# A minibinder on the helical face of a MarR family regulator

The binder covered a stretch of a MarR family winged helix-turn-helix transcriptional regulator, running from near its N terminus, along a helix of mixed greasy and polar side chains, to a patch bearing two arginines. All structures and binding outcomes here were computed, and none was measured.

Target sequence: MPSPQLNNDIGYQLQLATLTSNHEARQELVDLQLTPARVTALVHIREQPGCDQTELGQRLLVNRAAGMKIANALAEAGLIERSEGRDRRSRGLTLTPHGKQVLTDATHRLARASDRTCQGLTAEEREQLLHLLQKLNASRPSEMAQSPETEDVSTPLPSLP

Starting minibinder, 63 residues: MSETIRKFLKEVDEILSQDLSLLELFNAAFSAYQGYFADNQDTEDGDALTDIMLAVARELESR

Co-folded model of the target and the binder:
């Protein structure tokens, strides 16, 4: 019998599910020479063409060096390209045609990874789990959610005692 | 084996030797894991870190 102290803790269950999900995703992506972080980067670049490496690193929740390393790896693989200059019109990262194809393939592979992560659930249970996770995430305090840059954040914030 | 993995394994061994509850042991190990994973998620080390953390969970569940 699993330990009740662990088994009955929702925080433990969420963390274990995250570890399991990450493992399944990584296994599906190895043949594309991708990681979940690289797929997230490709998704972000598709959604915000022209973003720079700093924006990418923030989306990935990695430091600046790790963000640059990921962008370099994607460019070396021919999946993204960099615009020249610092002009807002032409600067940043965009997907190449090959990058778009690879991202489509990765999306299908990640769907298989999700199927394996959820393999102990019925289709109805999987749908309910997704709904409950969405409801849980929608109630997050706004300070924890990643938000676009705000230029005029008032100081002072509510003071601590 | 990379230096990152050696450091994580050593830290895990130290954590799991403590006289703490199973949940406290897991939470400490997971916190360490998150710190290492943030800088290594795009490398083979990210895979190894995740596998080690899954093994930690299995060990704690078996106690």
């Amino acid at each position: 019998m699993p330990s009740p102290q662990l088994n009955n803790d929702i925080g433990y269950q969420l963390q274990l599910a995250t570890l399991t999900s990450n493992h399944e995703a990584r296994q599906e992506l190895v043949d594309l020479q991708l990681t979940p972080a690289r797929v997230t980067a490709l998704v972000h670049i598709r959604e915000q063409p022209g973003c720079d490496q700093t924006e990418l690193g923030q989306r990935l929740l990695v430091n600046r060096a790790a963000g640059m390393k990921i962008a370099n790896a994607l460019a070396e693989a021919g999946l993204i390209e960099r615009s020249e200059g610092r002009d807002r019109r032409s600067r940043g990262l965009t997907l190449t045609p090959h990058g778009k194809q690879v991202l489509t393939d990765a999306t299908h592979r990640l769907a298989r990874a999700s199927d394996r992560t959820c393999q102990g659930l019925t289709a109805e249970e999987r749908e309910q789990l997704l709904h409950l996770l969405q409801k849980l995430n929608a109630s997050r305090p706004s300070e924890m959610a990643q938000s676009p840059e705000t230029e005029d954040v008032s100081t002072p914030l509510p003071s601590l005692p | 084996m990379s230096e990152t993995i050696r450091k994580f394994l050593k830290e895990v061994d130290e954590i799991l030797s403590q006289d703490l509850s199973l949940l406290e042991l897991f939470n400490a190990a997971f916190s360490a894991y998150q710190g290492y994973f943030a800088d290594n998620q795009d490398t083979e080390d990210g895979d190894a870190l995740t596998d080690i953390m899954l093994a930690v969970a299995r060990e704690l569940e078996s106690r």

The binder's second and third helices lay along the target's Tyr12, Gln15, Leu19 and His23, and the loop between them reached the target's Arg26 and Arg38. Each mutant was made from, and compared with, the working design, the best predicted binder up to that point.

## The contact helices and their connecting loop

With glycine in place of Leu60 and proline in place of Glu61, the binder likely ranked below the working design. Glu61 had packed against and hydrogen-bonded to the target's Tyr12, whereas proline only grazed the target's Leu6, and glycine lost leucine's faint contact there. The binder's Ala57 gained a backbone hydrogen bond to Tyr12, but its Leu22 lost one to the target's Gln5. Both new residues tend to weaken helices, so the end of the third helix may have loosened.

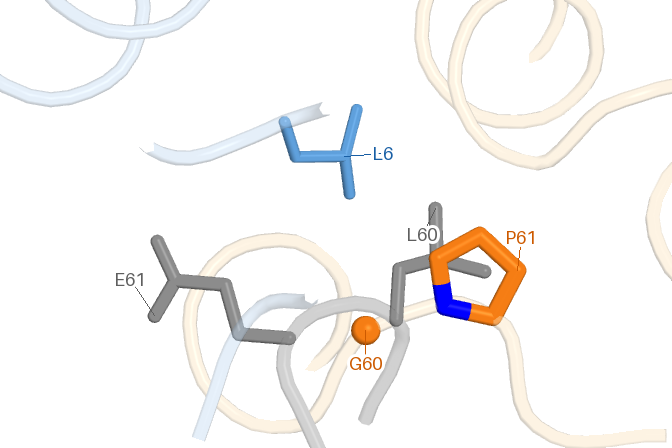
Proline in place of Glu61 and glycine in place of Leu60 near the target's Leu6, with the old binder laid onto the new pose, old side chains gray, new ones orange and target residues blue. Each close-up shows one of several predicted models, with close polar atoms joined by dashes; the text counts only contacts that most of the models share.

For this binder, glutamate in place of Asp51 was predicted to be binding-neutral. The longer acid gave up a hydrogen bond to the target's His23 and merely brushed that residue and the target's Gln27, suggesting that the bond was dispensable. Aspartate stayed.

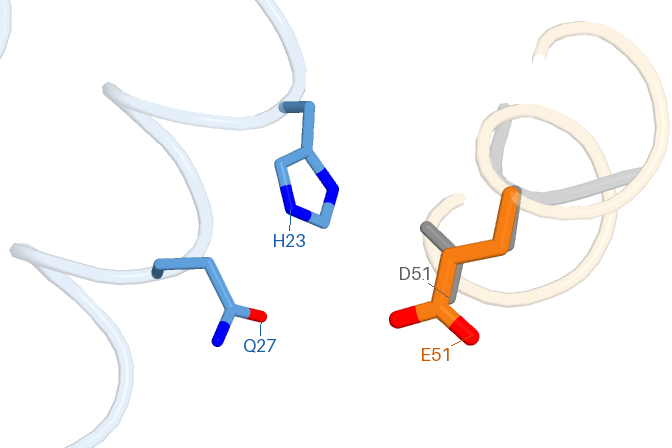
Glutamate in place of Asp51, with the target's His23 and Gln27.

The binder bearing tryptophan in place of Leu22 and histidine in place of Asp42 was predicted to stick far worse than the working design. No reliable placement emerged for it. Leu22 had rested on the target's Leu6, while Asp42 had formed a salt bridge with the target's Arg38 and a hydrogen bond to its Thr35. Added bulk at one end or lost charge pairing at the other could have been responsible.

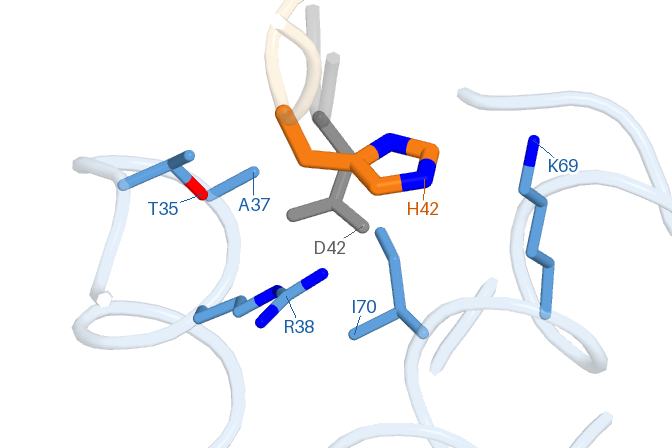
Histidine in place of Asp42, laid onto the earlier design's pose, near the target's Thr35, Arg38 and Ile70.

The mutant with tyrosine in place of Phe26 and valine in place of Leu60 underperformed the working design in the prediction. Tyrosine kept the ring's packing on the target's Tyr12 and Gln15 and added a hydrogen bond to Gln15. Valine, like leucine, hardly reached the target's Leu6, and the binder's Leu22 lost its backbone bond to the target's Gln5. Neither substitution could be blamed alone.

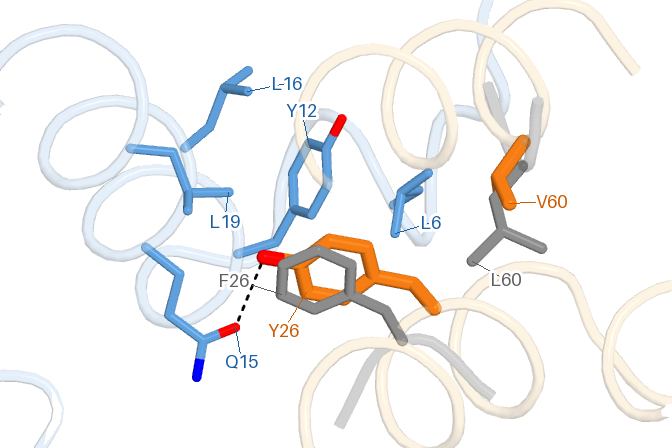
Tyrosine in place of Phe26 and valine in place of Leu60, with the target's Leu6, Tyr12 and Gln15.

Per the model, isoleucine in place of Phe37 together with methionine in place of Ala57 probably impaired recognition of the target. Isoleucine lost the ring's packing on the target's Arg26. Methionine reached the target's Tyr12, Gln15 and Leu16 more fully than alanine, but the binder shifted and its Phe30 left the target's Leu19. The new packing may have come at the expense of the overall fit.

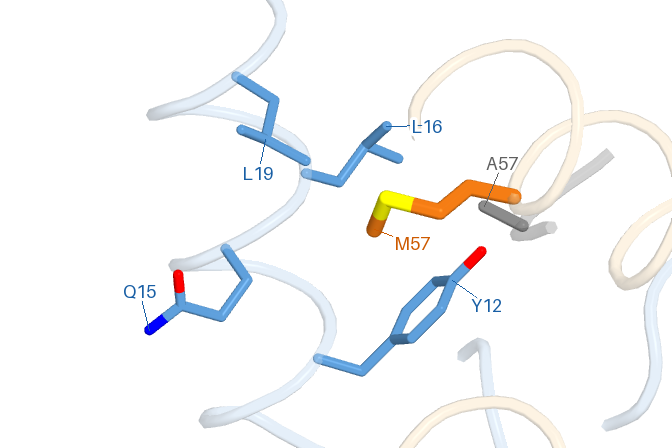
Methionine in place of Ala57, with the target's Tyr12, Gln15, Leu16 and Leu19.

With proline in place of Asn27 and histidine in place of Asp39, the binder likely ranked beneath the working design. Proline lost a faint contact with the target's Gln15, and histidine lost the hydrogen bond to the target's Asn63. Near the target's N terminus, one backbone bond formed and another broke. Proline cannot donate a backbone hydrogen bond and may have distorted the second helix, though its effect was not isolated.

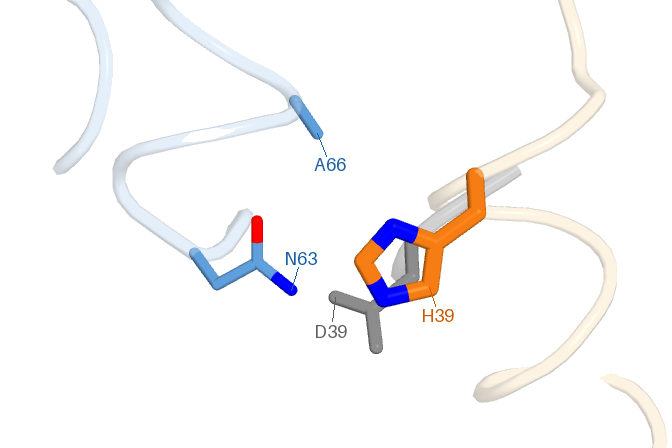
Histidine in place of Asp39, with the target's Asn63 and Ala66.

Lysine in place of Arg58 was computed to be neutral for binding. Neither side chain held a steady contact with the target, and the positive charge was conserved. The binder's Glu61 picked up packing on the target's Pro2, to no evident benefit. The starting sequence remained the working design.

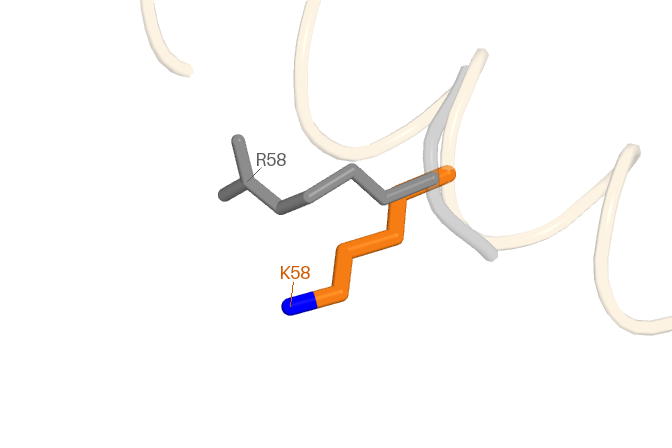
Lysine in place of Arg58, with no target residue near enough to draw.

## Along the target's Leu19 and Arg26

The binder bearing methionine in place of Phe37 was expected to stick about as well as the working design. Methionine only skimmed the target's Arg26, where phenylalanine had packed, so that packing alone seemed to contribute little. The substitution was not kept.

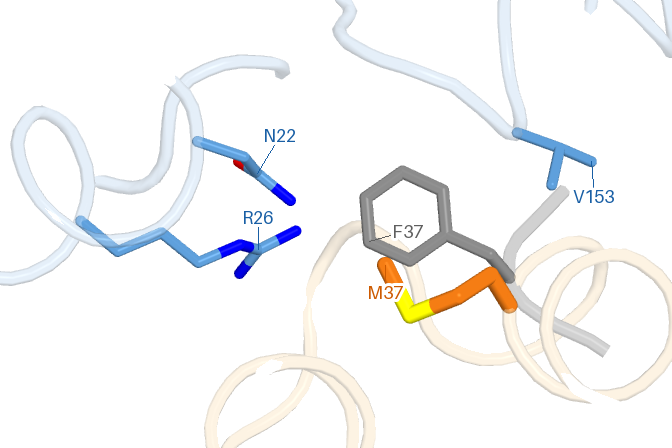
Methionine in place of Phe37, with the target's Asn22, Arg26 and Val153.

The mutant with histidine in place of Phe30 and tyrosine in place of Phe37 was predicted to outbind the working design. Histidine kept the packing on the target's Gln15 but let go of its Leu19. Tyrosine hydrogen-bonded to the target's Arg26, something phenylalanine, lacking a hydroxyl, could not do. That bond was a plausible source of the gain, but the credit belonged to the pair, and both were carried forward.

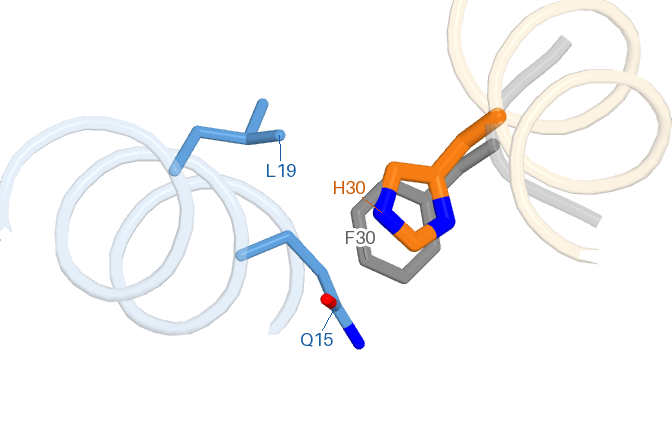
Histidine in place of Phe30, with the target's Gln15 and Leu19.

Per the model, tyrosine in place of His30 with leucine in place of Met53 probably weakened recognition. Tyrosine retained the target's Gln15 and regained its Leu19, against which leucine packed as methionine had. The contacts did not explain the decline.

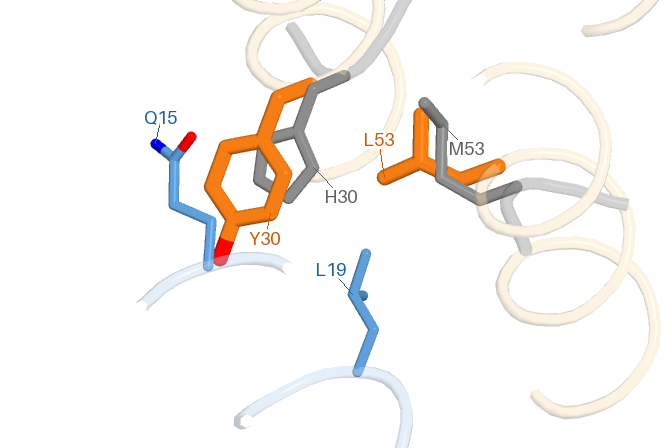
Tyrosine in place of His30 and leucine in place of Met53, with the target's Gln15 and Leu19.

With leucine in place of Ser21 and tyrosine in place of Thr50, the binder likely ranked far below the working design. It could not be positioned with any confidence. Ser21 had scarcely met the target's Gln5, whereas Thr50 had sat against the target's Leu19 and His23. A large ring might have crowded that central site, although the loop substitution could also have contributed.

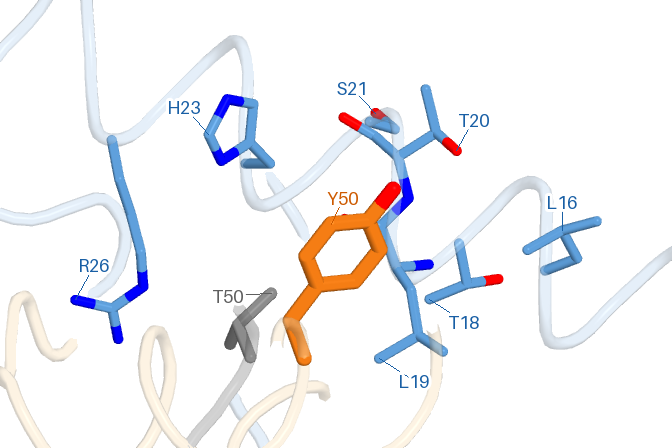
Tyrosine in place of Thr50, laid onto the earlier design's pose, with the target's Leu19, Thr20, His23 and Arg26.

## Beside the target's N terminus

For this binder, phenylalanine in place of Leu60 was predicted to hinder binding. The ring packed on the target's Leu6, which leucine had only brushed, so more contact did not account for the result. Leucine may have suited the binder's own helix packing better.

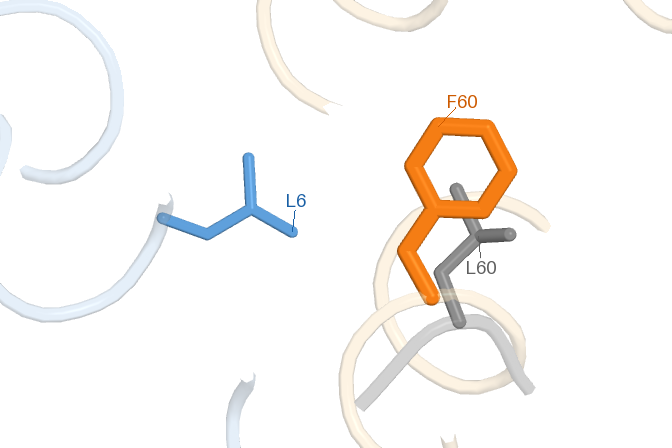
Phenylalanine in place of Leu60, with the target's Leu6.

The binder bearing phenylalanine in place of Leu23 was modelled as sticking far worse than the working design. Both side chains packed on the target's Gln5, Leu6 and Asp9, and the binder's Glu61 even gained a backbone bond to the target's Ser3. These contacts left the large drop unexplained; perhaps the rigid ring fitted less well than leucine.

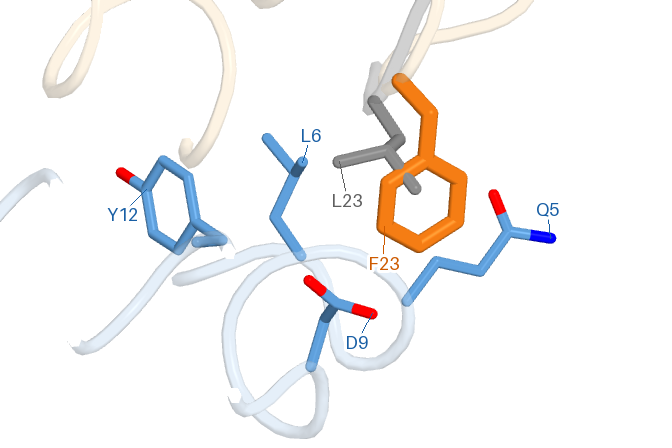
Phenylalanine in place of Leu23, with the target's Gln5, Leu6, Asp9 and Tyr12.

## The Arg26 region and the margins

The mutant with serine in place of Asp47 outbound the working design in the prediction. Aspartate had packed on the target's Arg26 and formed a salt bridge with it, while serine made a hydrogen bond instead. A small neutral group costs less to strip of water, and it may have let the arginine settle among its other partners. Serine joined the working design.

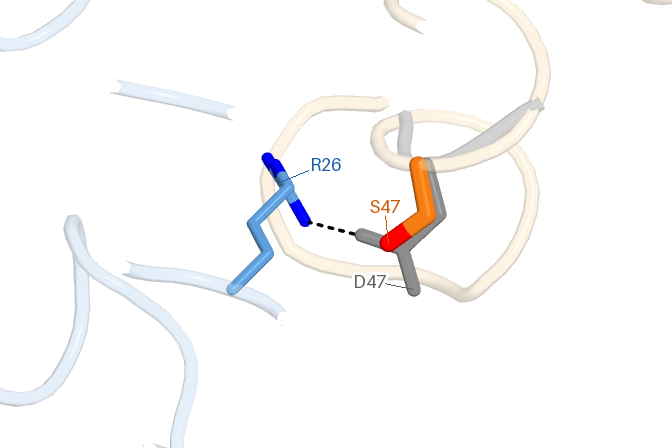
Serine in place of Asp47, with the target's Arg26.

Per the model, valine in place of Tyr37 probably impaired recognition. Tyrosine had by then hydrogen-bonded to the target's Asn22 and Arg26 and packed on its Arg26 and Ser154. Valine barely reached Arg26, and the binder's Gln41 and Thr50 lost their bonds to Arg26 and Asn22, respectively. The long, hydroxyl-tipped ring thus appeared to support a small polar network.

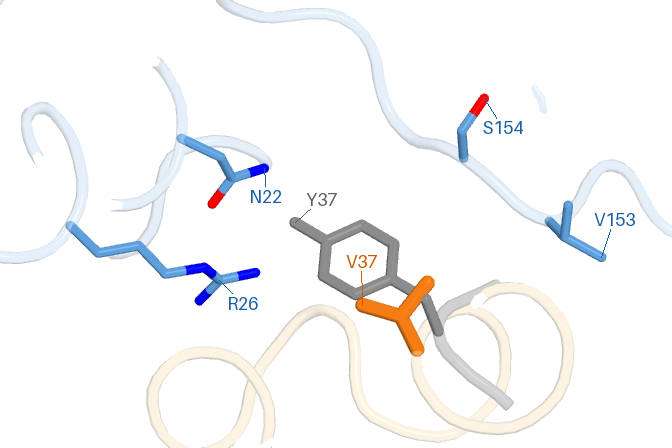
Valine in place of Tyr37, with the target's Asn22, Arg26 and Ser154.

With tyrosine in place of His30, this time alone, the binder likely ranked alongside the working design. Tyrosine added packing on the target's Leu19 to the existing contact with its Gln15, and histidine stayed. This cast suspicion on leucine at binder position 53 in the earlier pair, although the background had since changed.

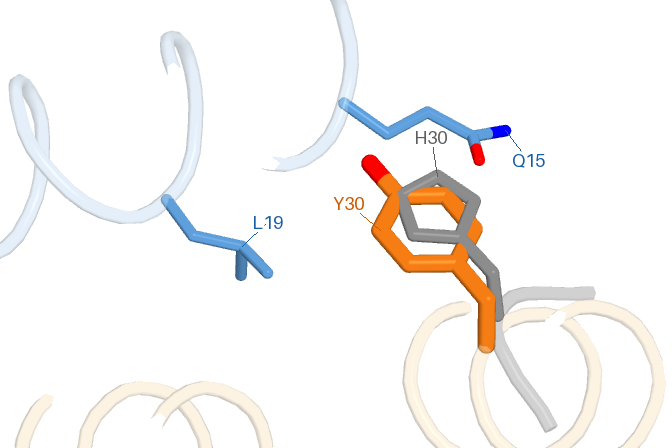
Tyrosine in place of His30, with the target's Gln15 and Leu19.

Aspartate in place of Ser21 was predicted to make little difference to binding. It packed on and hydrogen-bonded to the target's Gln5, which serine had only grazed. At this edge, water may have offered equally good partners. Serine was retained.

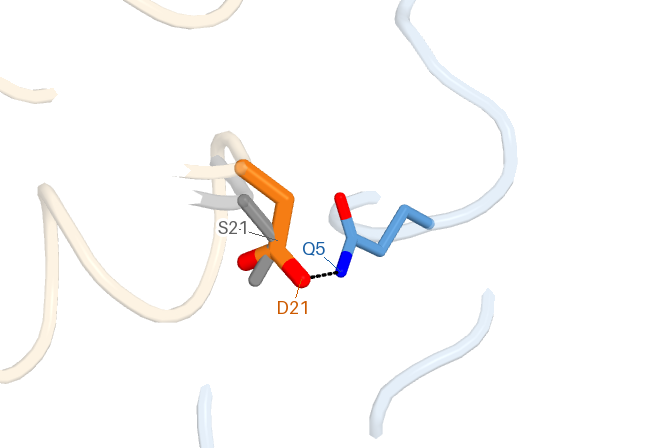
Aspartate in place of Ser21, with the target's Gln5.

The binder bearing phenylalanine in place of Ala38 was expected to stick as well as the working design. Alanine had lightly touched the target's Val62 and Val153, whereas the ring packed on its Leu61 and Val62. This peripheral hydrophobic contact apparently added little and was not kept.

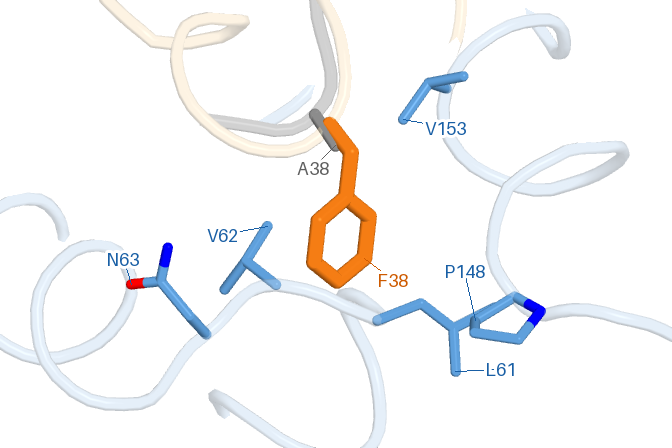
Phenylalanine in place of Ala38, with the target's Leu61, Val62 and Val153.

The mutant with isoleucine in place of Thr50 was predicted to outbind the working design. Isoleucine kept the packing on the target's Leu19, Asn22 and His23 while giving up the hydrogen bond to Asn22. The binder's Thr43 gained a backbone bond to the target's Arg26, and its Tyr37 lost both its bond to Asn22 and its packing on Arg26. Branched like threonine but greasier, isoleucine probably filled the site better without an aromatic ring's bulk. It was carried forward.

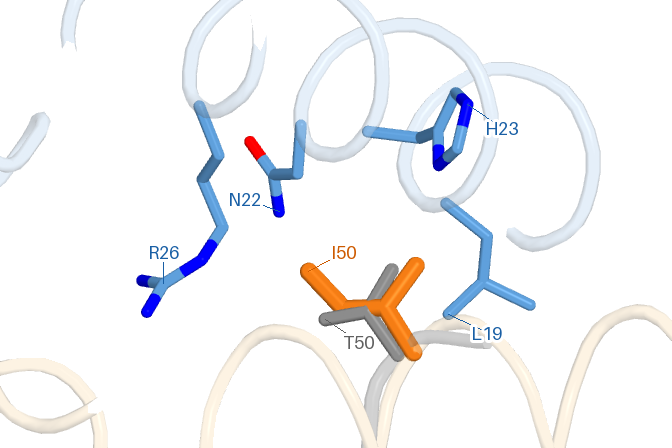
Isoleucine in place of Thr50, with the target's Leu19, Asn22, His23 and Arg26.

## What the target's surface asked for

The best design overall carried His30, Tyr37, Ser47 and Ile50. Its predicted binding ranked far above that of the start, and its interface was modelled with confidence.

Final sequence: MSETIRKFLKEVDEILSQDLSLLELFNAAHSAYQGYYADNQDTEDGSALIDIMLAVARELESR

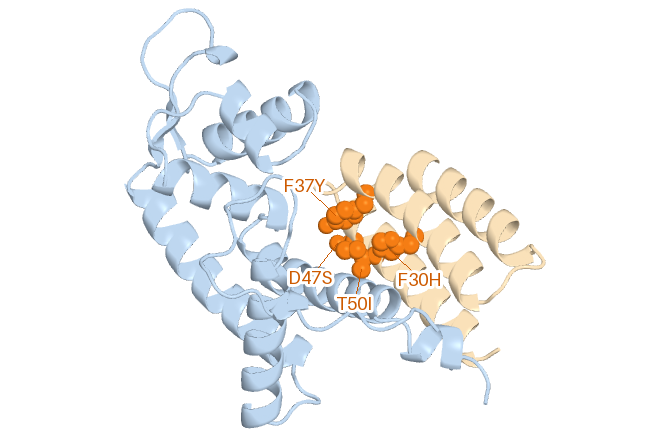
The whole final complex, with the target pale blue, the binder pale orange and the side chains that differ from the start as orange spheres.

The predictions favored a hydrophobic center, with the binder's Tyr33, Ile50, Met53 and Leu54 gathered on the target's Leu19. Around the target's Arg26 they favored neutral hydrogen-bonding partners: the binder's Tyr37 and Ser47, joined by backbone bonds from Gln41 and Thr43. The binder's Asp42 paired with the target's Arg38, and its Phe26 and Glu61 met the target's Tyr12, though none of these three was changed alone. Binder positions 23 and 60 preferred leucine to phenylalanine, while position 30 accepted histidine or tyrosine.

The predictions argued against valine at binder position 37 and, less cleanly because they came in pairs, against proline or glycine in the contact helices and large rings at positions 22 and 50. Extra contacts at the margins brought no computed gain, whereas the choice of side chain around the target's Leu19 and Arg26 did.